# Designing a nanobody against a charged strand surface on an archaeal adenylate cyclase

The target is adenylate cyclase from *Candidatus* Parvarchaeum acidiphilum ARMAN-4, an enzyme of the family that makes cyclic AMP from ATP; the chain used here may be only one domain of it. The chosen site poses an awkward chemical problem. It is a surface of β-strands and neighbouring loops, crowded with lysines and acids, with only small greasy patches between them. A binder must satisfy charges of both signs while still burying some hydrophobic surface. Every structure and every binding outcome described here is computed, not measured.

Target sequence: MKEIETKIIDINEKEVRDKLLKIGAKKAENLFYRRYVFSLTKIKEIDEFVRIRTDGKKTTITYKYRKGNGLRNTEEIETEAEDFRKSAKIFEKALKIKPIYQENKVEKWIYKNVEIDIIYGP

The binder is a nanobody, numbered sequentially along the chain shown rather than by an antibody scheme.

Starting nanobody: QVQLVESGGGLVQPRGSLRLSCAASGFTFSTKIMSWYRQAPGKEREMVSTISRDGSITNYSDSVKGRFTISRDNAKNTVYLHMNSLKPEDTAVYYCNALPSKDIPWGQGTQVTVSS

The two are predicted to dock like this:
């Protein structure tokens, strides 16, 4: 299964939040993500990885393949898992790859039925 | 299989109160932001209130702030709207949904009528 997504990076989160407040948007949710990322292929235009991620309520295992900077050359396969740390350990042993560990916070905002995410960190 | 069922509406006098319920099934309720909407005759459906997954963040439109209270019970897969100090302009069909709502069909709603 492929998923199409677009990211906006290198933004000033405080500036964006201030603009959201000014137009009347409202914060709807705070999320804290933790993840292990196993890089499979990372060359020039190709980024392929397995990610184990949790928000504290749900853990997912995601395979992702991206080629280029556009949305149409991506593939994503995702399922849920019961245990964040055990899932990551299984992939570490199976793939013989040391994962990178990352955390980030996300604020979800709503403006006129539009969801807007402010992402803090990688 | 995904279903939202609103209930608790009715006819009420001005300054009266009602408690609306929305029972959810067919998706993992506790992982979704939930919302209440309303639609008056001849108007677009408008968002009234939202509640975060654990209930710690709530939002209200300016027209209902201070009068309505949203809550949820994740064990019962239910979101509520407690409506106090009701006004004739609150007359509408009330709907719940999850955010984003594109994958979750709207329920039939529940009619709230505040007599003038």
């Amino acid at each position: 299964m492929k998923e199409i997504e677009t990211k906006i990076i290198d933004i000033n989160e405080k500036e964006v939040r201030d603009k959201l407040l000014k137009i009347g948007a409202k914060k709807a949710e705070n999320l804290f993500y933790r993840r292990y990322v196993f890089s499979l292929t990372k060359i020039k235009e190709i980024d392929e990885f397995v990610r184990i991620r949790t928000d504290g309520k749900k853990t997912t295992i995601t395979y992702k393949y991206r080629k280029g900077n556009g949305l149409r050359n991506t593939e994503e396969i995702e399922t849920e898992a019961e245990d964040f740390r055990k899932s990551a350990k299984i992939f570490e042993k199976a793939l013989k790859i040391k994962p990178i560990y990352q955390e980030n916070k996300v604020e979800k905002w709503i403006y006129k039925n539009v969801e807007i995410d402010i992402i803090y960190g990688p | 299989q995904v279903q939202l069922v609103e209930s608790g509406g009715g006819l009420v006098q001005p300054r009266g109160s009602l408690r609306l319920s929305c029972a959810a099934s067919g998706f993992t309720f506790s992982t979704k932001i939930m919302s209440w909407y309303r639609q008056a005759p001849g108007k677009e459906r408008e968002m009234v209130s939202t509640i975060s997954r654990d209930g710690s963040i709530t939002n209200y439109s300016d027209s209902v702030k201070g009068r309505f209270t949203i809550s949820r019970d994740n064990a019962k897969n239910t979101v509520y709207l407690h409506m106090n100090s009701l006004k004739p302009e609150d007359t509408a069909v009330y709907y719940c949904n999850a955010l984003p709502s594109k994958d979750i069909p709207w329920g039939q709603g529940t009619q709230v009528t505040v007599s003038s």

In the starting model, the binder's CDR2 runs beside target strand residues K26 to E29. Binder R53 forms salt bridges with target E29 and D55, and its backbone hydrogen-bonds to E29. Binder I57 lies against target A28 and E29, while the side chain of binder N59 hydrogen-bonds to the backbone of target K27. Binder I33, in CDR1, also rests on E29, and binder M47 and L99 cover target I110.

## 1. I33N, R53L and L99Y

This variant changes three contact residues in three different loops. I33 sits against target E29, R53 holds E29 and D55 through its charge, and L99 covers target I110.

The modelled interface deteriorates sharply, and the starting design remains the incumbent. The complex is no longer placed with confidence, so no new contacts can be read. Losing the positive charge of R53 beside two acids is a plausible contributor, but the three mutations cannot be separated.

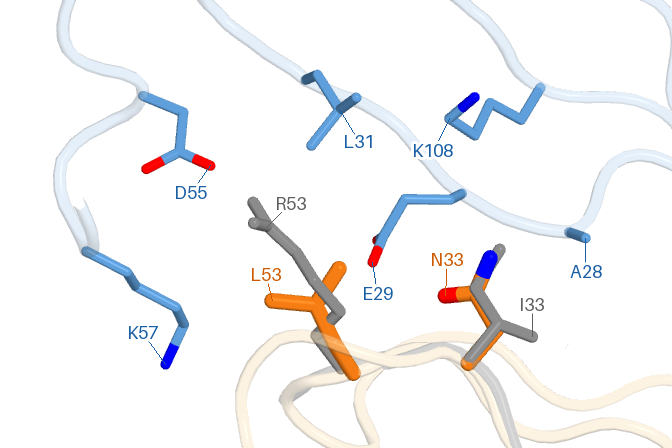
Binder mutations R53L and I33N, with old side chains in gray, new ones in orange and target residues including E29, D55 and K57 in blue. Only one of the repeated predictions is pictured each time, with dashes for its possible hydrogen bonds; the text goes by what most predictions agree on, which may be fewer bonds.

## 2. D54Y

Binder D54 is in CDR2, next to R53, and makes no steady contact with the target. The mutation replaces a short acid with a large aromatic residue that also carries a hydroxyl.

Predicted affinity rises by a large margin, and D54Y is carried forward in the new incumbent. Y54 hydrogen-bonds to target D55 and lies against D55, K57 and K58. Probably the larger side chain covers a stretch of the target that D54 leaves open. Elsewhere, binder S30 now hydrogen-bonds to target E80, and I33 also reaches K108.

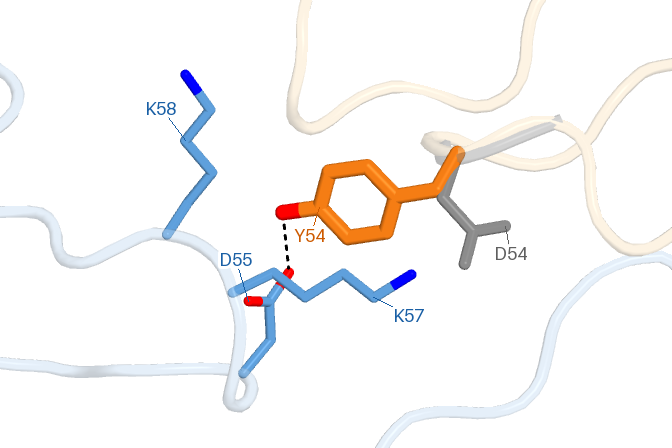
Binder mutation D54Y beside target D55, K57 and K58.

## 3. T28I, S52H and R53D

Here one CDR1 residue and two CDR2 residues change together. In the incumbent, binder T28 hydrogen-bonds to target E78, and S52 makes slight contact with A28 and E29. R53 keeps its salt bridges to E29 and D55 and now also hydrogen-bonds to target Y33.

The variant is far inferior by the score, so the incumbent stays. Its placement is too uncertain to describe new contacts. R53D puts a negative charge where the arginine faced two acids, which likely causes repulsion, though the other mutations may share the blame.

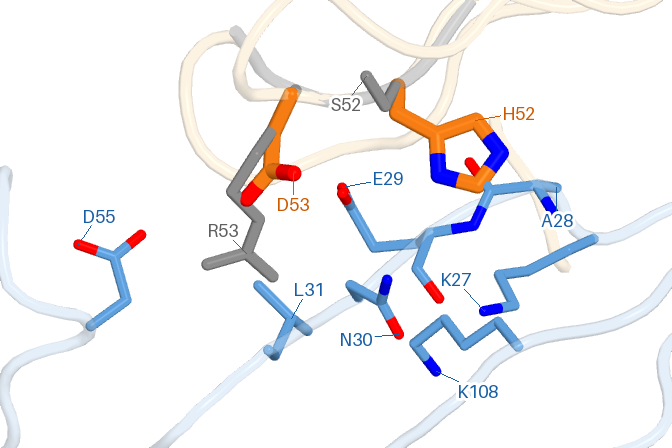
Binder mutations R53D and S52H near target A28, E29, L31 and D55.

## 4. Y54T

This single mutation keeps a hydroxyl at position 54 but removes the aromatic ring. The incumbent's Y54 hydrogen-bonds to target D55 and covers K57 and K58.

The change is predicted to impair binding severely, and Y54 is retained. T54 only grazes target K57. The hydrogen bonds from binder S30 to target E80 and from R53 to target Y33 also disappear. Threonine is probably too small to replace the tyrosine's contacts.

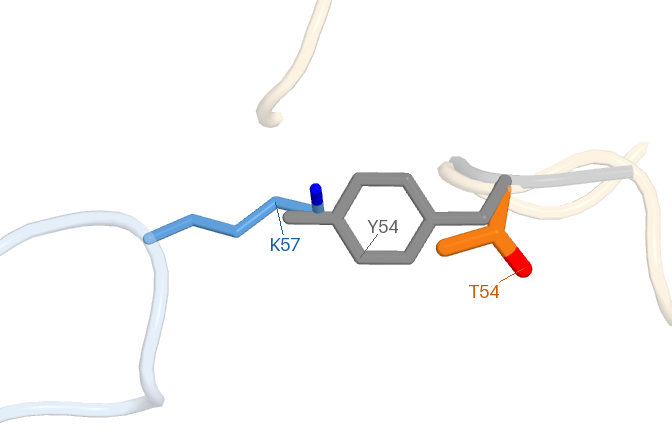
Binder mutation Y54T beside target K57.

## 5. I57V

Binder I57 lies over target K27, A28 and E29, near the middle of the CDR2 contact. Valine is still hydrophobic and differs only by being slightly smaller.

Even so, predicted affinity falls steeply, and the incumbent is unchanged. The binder's placement loses its confidence, leaving no reliable contacts to compare. The smaller side chain may fill this spot less well, but the size of the drop is more than the contacts can explain.

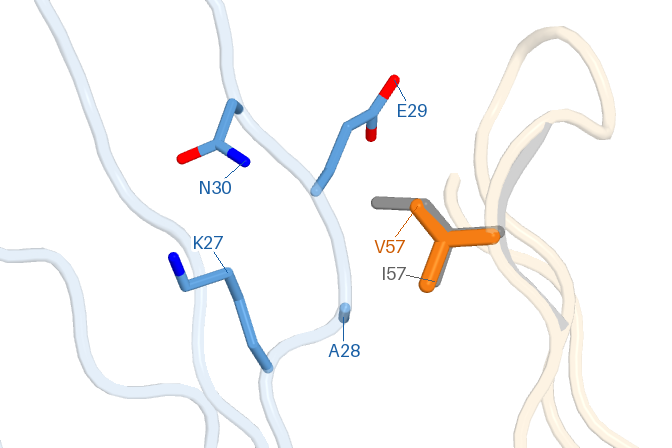
Binder mutation I57V over target K27, A28, E29 and N30.

## 6. R53S, Y54D and S101K

Two CDR2 contact residues change along with one in CDR3. R53 bridges to target E29 and D55, Y54 covers D55, K57 and K58, and S101 has no steady contact.

This variant is predicted to diminish binding, plainly though less drastically than the preceding one, and is not adopted. S53 keeps the backbone hydrogen bond to E29 and adds side-chain hydrogen bonds to E29 and K57, but the salt bridges are gone. D54 scarcely meets K57. K101 gains contacts with target M1 and E3, which evidently do not make up for the combined losses.

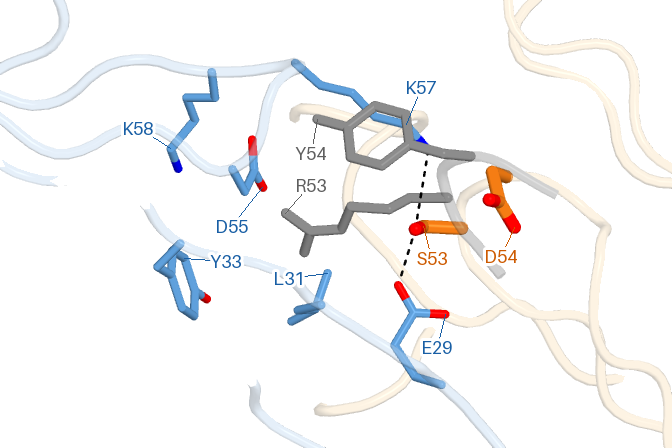
Binder mutations R53S and Y54D near target E29, Y33, D55, K57 and K58.

## 7. Y54R

Position 54 is tested alone again, now with a long, positively charged side chain in place of the tyrosine that contacts target D55, K57 and K58.

The modelled interface worsens greatly, so Y54 stays. No arrangement is predicted with confidence. Arginine could in principle pair with D55, but its charge would also sit near two lysines, and that repulsion is a reasonable suspect.

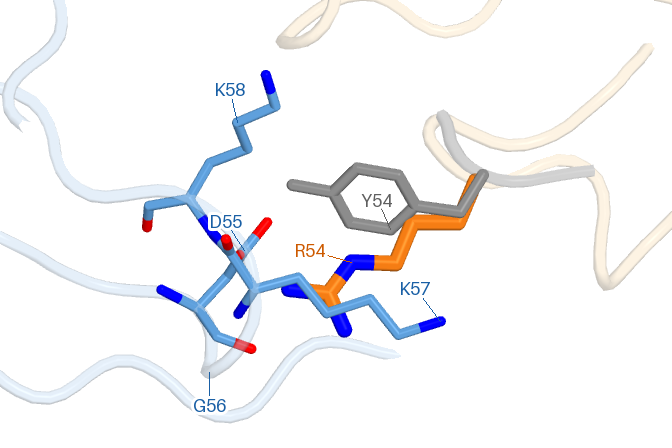
Binder mutation Y54R near target D55, G56, K57 and K58.

## 8. N59I

Binder N59 rests on target K26, and its side chain hydrogen-bonds to the backbone of K27. Isoleucine is of broadly similar size but has no polar group.

The variant is far inferior by the score, and the incumbent keeps N59. Its pose is not reliable enough to show what I59 touches. Isoleucine cannot make the side-chain hydrogen bond to K27, which probably matters here.

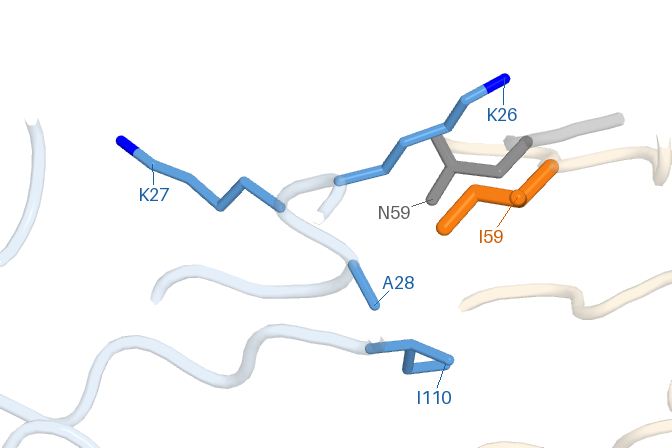
Binder mutation N59I near target K26, K27, A28 and I110.

## 9. T50W, Y54D and P100N

T50 of the binder lies against target I110, Y54 holds the D55 to K58 stretch, and P100 lightly meets target E115. All three change at once.

Binding is predicted to suffer badly, and none of the mutations is kept. W50 spreads over target K26, A28 and I110, and N100 hydrogen-bonds to E115, yet D54 has no steady contact. The whole binder shifts, and I33 leaves A28 and E29 for I110. New contacts at two positions do not rescue the combination.

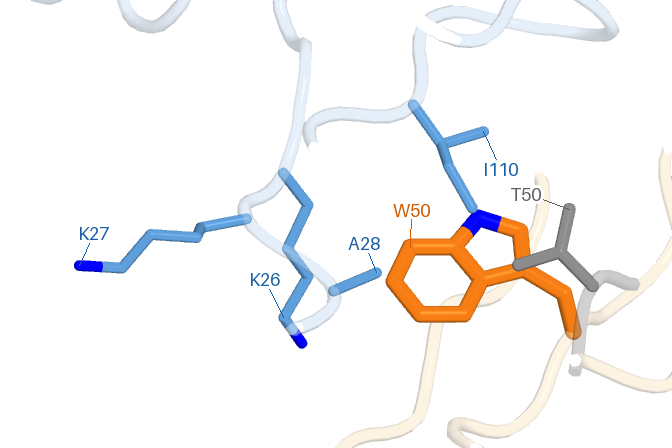
Binder mutation T50W near target K26, K27, A28 and I110.

## 10. S52N, Y54R and N59S

This variant alters three CDR2 positions: S52, which lightly meets target A28 and E29; Y54, on D55, K57 and K58; and N59, bonded to the backbone of K27.

Predicted affinity drops heavily, leaving the incumbent in place. With no trustworthy placement, the new contacts are unknown. Y54R is already harmful alone in the predictions, so this result says little about S52N or N59S.

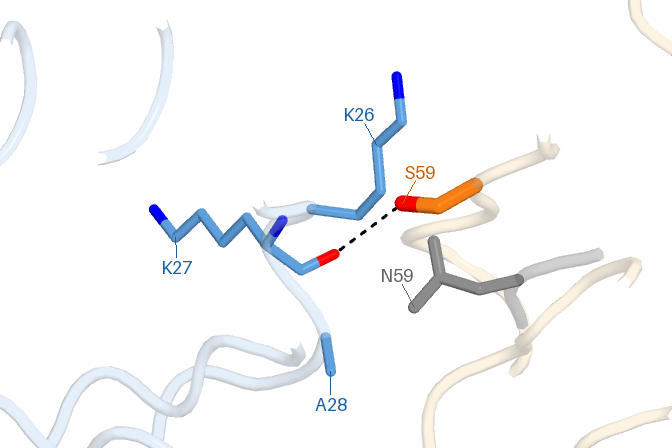
Binder mutation N59S near target K26, K27 and A28.

## 11. I33Y, Y54F and P100V

I33 of the binder now lies against target A28, E29 and K108. It becomes tyrosine, while Y54 loses its hydroxyl and P100, near E115, becomes valine.

The modelled interface is much poorer, and the incumbent holds. The pose is again uncertain. Y54F removes the group that allows a side-chain hydrogen bond to D55, but its effect is hidden among the three mutations.

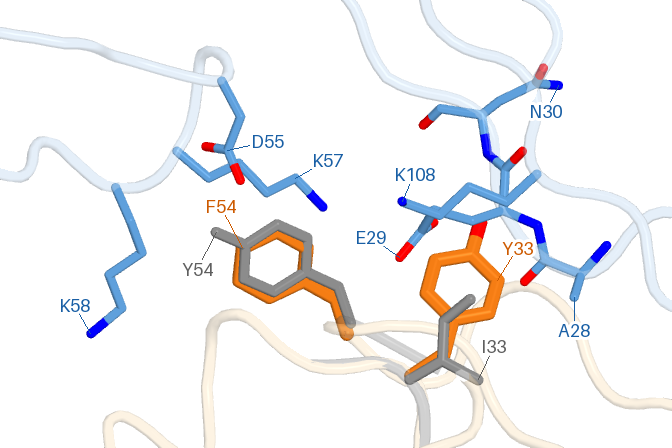
Binder mutations I33Y and Y54F near target A28, E29, D55, K57, K58 and K108.

## 12. I33Y

The same CDR1 mutation is now tried alone, replacing the compact isoleucine over target A28, E29 and K108 with a larger, more polar aromatic residue.

It is predicted to impair binding strongly by itself, so I33 remains. No dependable contacts emerge for Y33. The likeliest reason is bulk: the added ring may not fit where isoleucine does.

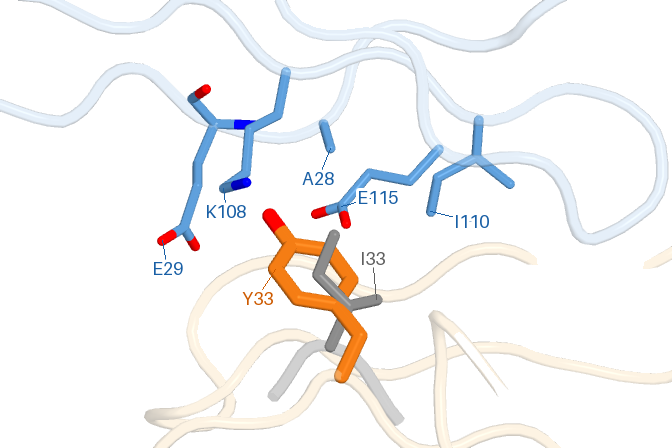
Binder mutation I33Y near target A28, E29, K108, I110 and E115.

## 13. S30R

Binder S30, in CDR1, hydrogen-bonds to target E80. Arginine offers a longer side chain and a positive charge to the same acid.

The predicted binding is essentially unchanged, and the mutation is not carried forward. R30 does form a salt bridge with E80. Perhaps this merely replaces the value of the earlier hydrogen bond.

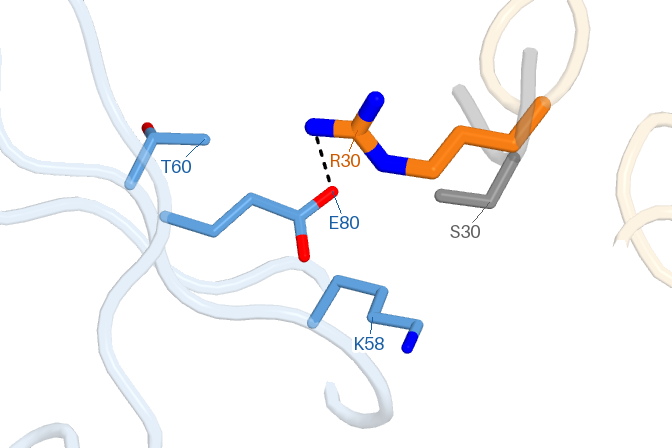
Binder mutation S30R near target K58, T60 and E80.

## 14. L99G, P100S and S101V

Three neighbouring CDR3 residues change. L99 lies against target I110, P100 lightly meets E115, and S101 has no steady contact.

The variant is superior by the score, and all three mutations enter the new incumbent. The contacts do not explain why: G99 and S100 make only marginal contact, and V101 makes none that is steady. The gain belongs to the trio, not to any one member.

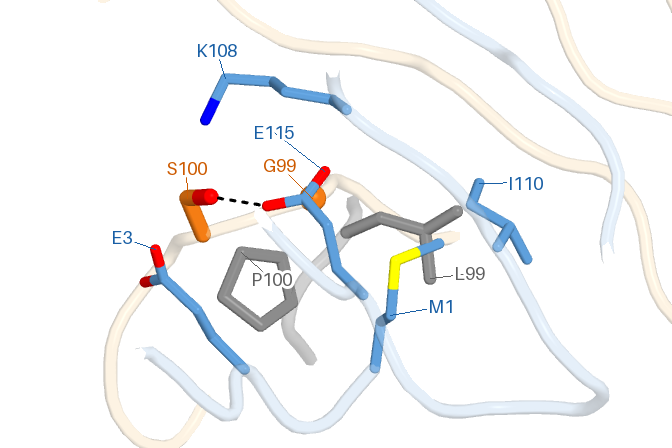
Binder mutations L99G and P100S near target M1, E3, K108, I110 and E115.

## 15. T28I, G55S and S56D

Binder T28 hydrogen-bonds to target E78 and touches E80. G55 and S56, in CDR2, have no steady target contact.

The modelled interface improves, and the three mutations are carried forward together. I28 lies against target E78, T79 and E80, while S55 and D56 still make no steady contact. S100 gains a hydrogen bond to K108, although S30 loses its bond to E80. Better hydrophobic cover from I28 may help, but the trio is not separated.

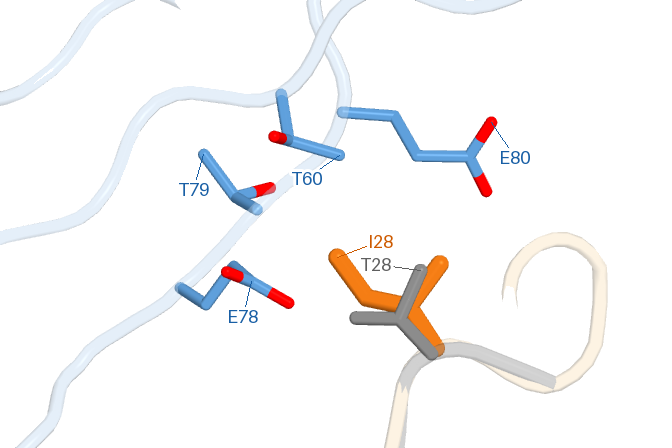
Binder mutation T28I near target T60, E78, T79 and E80.

## 16. I28H

This mutation isolates position 28, exchanging the isoleucine over target E78, T79 and E80 for a polar, aromatic histidine.

Predicted affinity declines plainly, and I28 stays in the incumbent. H28 makes only slight contact with E78. The loss of hydrophobic contact along this strand is the probable reason.

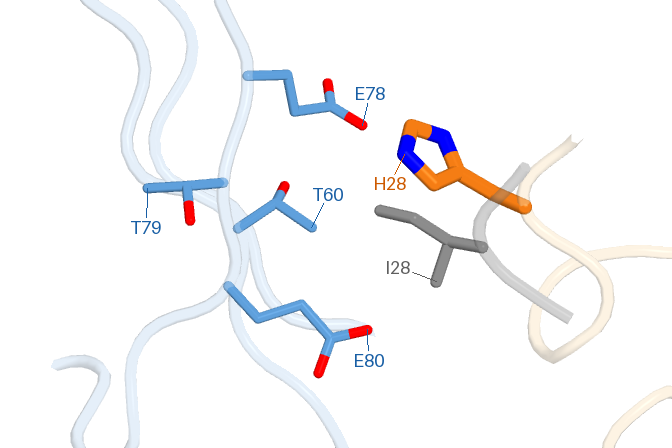
Binder mutation I28H near target T60, E78, T79 and E80.

## 17. Y54K, I57A and S100G

Y54 still covers target D55, K57 and K58, and I57 still lies on A28 and E29. S100 now hydrogen-bonds to K108 and E115. The variant changes all three.

It is predicted to weaken binding greatly, and the incumbent survives intact. The pose cannot be trusted. Lysine brings positive charge towards target lysines, alanine is much smaller than isoleucine, and glycine has no side chain to hydrogen-bond; their shares remain unknown.

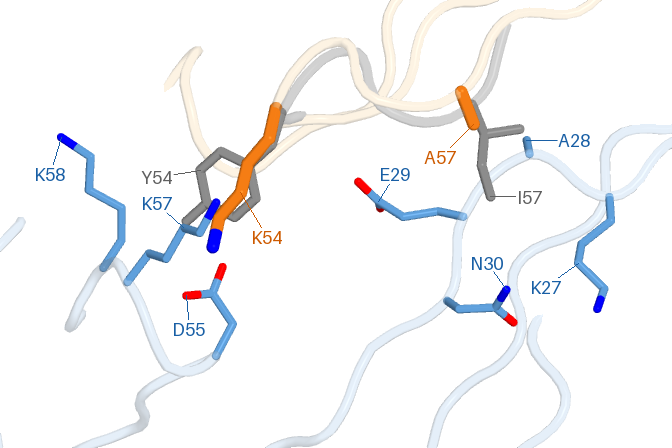
Binder mutations Y54K and I57A near target A28, E29, D55, K57 and K58.

## 18. T31V, N59S and K102L

Binder T31 lightly meets target K58 and T60, N59 bonds to the backbone of K27, and K102 lies against target L71 from CDR3.

The outcome is a large predicted loss, and the incumbent is kept. V31 makes fuller contact with K58 and T60, and S59 preserves the contacts of N59. However, L102 leaves L71 for a slight touch on E3, and the backbone hydrogen bond from binder Y60 to K26 disappears. These changes seem too modest to account for the whole drop.

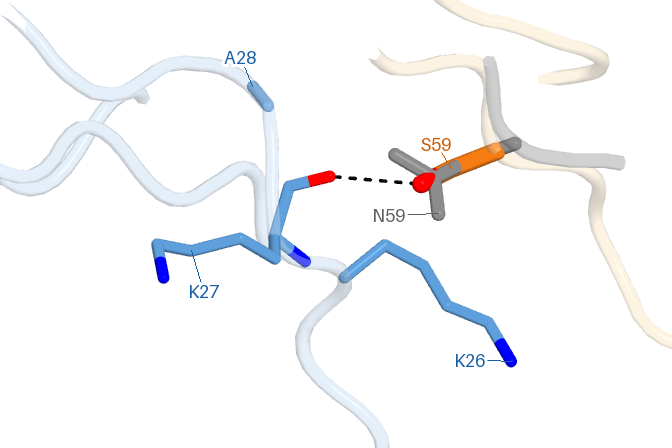
Binder mutation N59S near target K26, K27 and A28.

## The final design

The best design overall is the incumbent from variant 15, which carries D54Y, L99G, P100S, S101V, T28I, G55S and S56D. It is predicted to be far superior to the starting nanobody, with a confidently modelled interface.

Final nanobody: QVQLVESGGGLVQPRGSLRLSCAASGFIFSTKIMSWYRQAPGKEREMVSTISRYSDITNYSDSVKGRFTISRDNAKNTVYLHMNSLKPEDTAVYYCNAGSVKDIPWGQGTQVTVSS

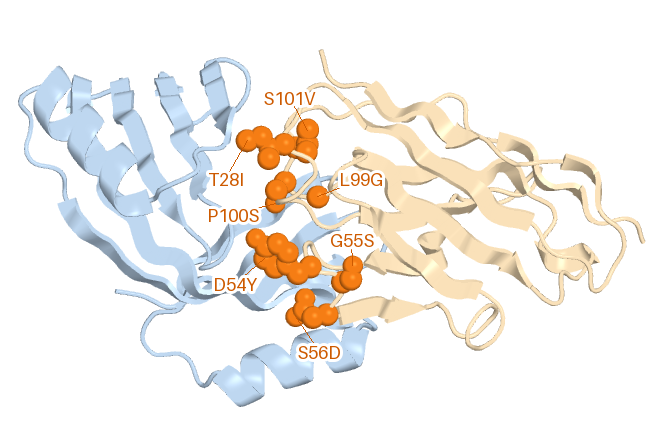
The whole final complex, with the target in pale blue, the binder in pale orange and the side chains that differ from the start as orange spheres.

## What this target wants from a binder

The predictions favor a CDR2 that combines charge, aromatic surface and close hydrophobic contact. Binder position 54 is the clearest case: tyrosine suits target D55, K57 and K58, whereas aspartate, threonine and arginine are each much worse in direct comparisons. Phenylalanine and lysine are tested only in combinations. At position 53, arginine suits the acids E29 and D55; leucine, aspartate and serine all appear in losing variants, but never alone.

Isoleucine is favored at position 57, where even valine is costly, and at position 33, where tyrosine alone is harmful. Asparagine is the safer choice at 59: isoleucine is poor alone, while serine can keep the same contacts but appears only in losing combinations. At position 28, isoleucine is preferred to histidine along E78 to E80; its advantage over threonine is less certain.

In CDR3, the glycine, serine and valine at positions 99 to 101 are best kept as a set, since their benefit is neither separated nor explained. Position 30 tolerates serine or arginine. Overall, the predictions advise against trimming or enlarging the central isoleucines, adding positive charge beside K57 and K58, or assuming that a new contact elsewhere will repay the loss of Y54.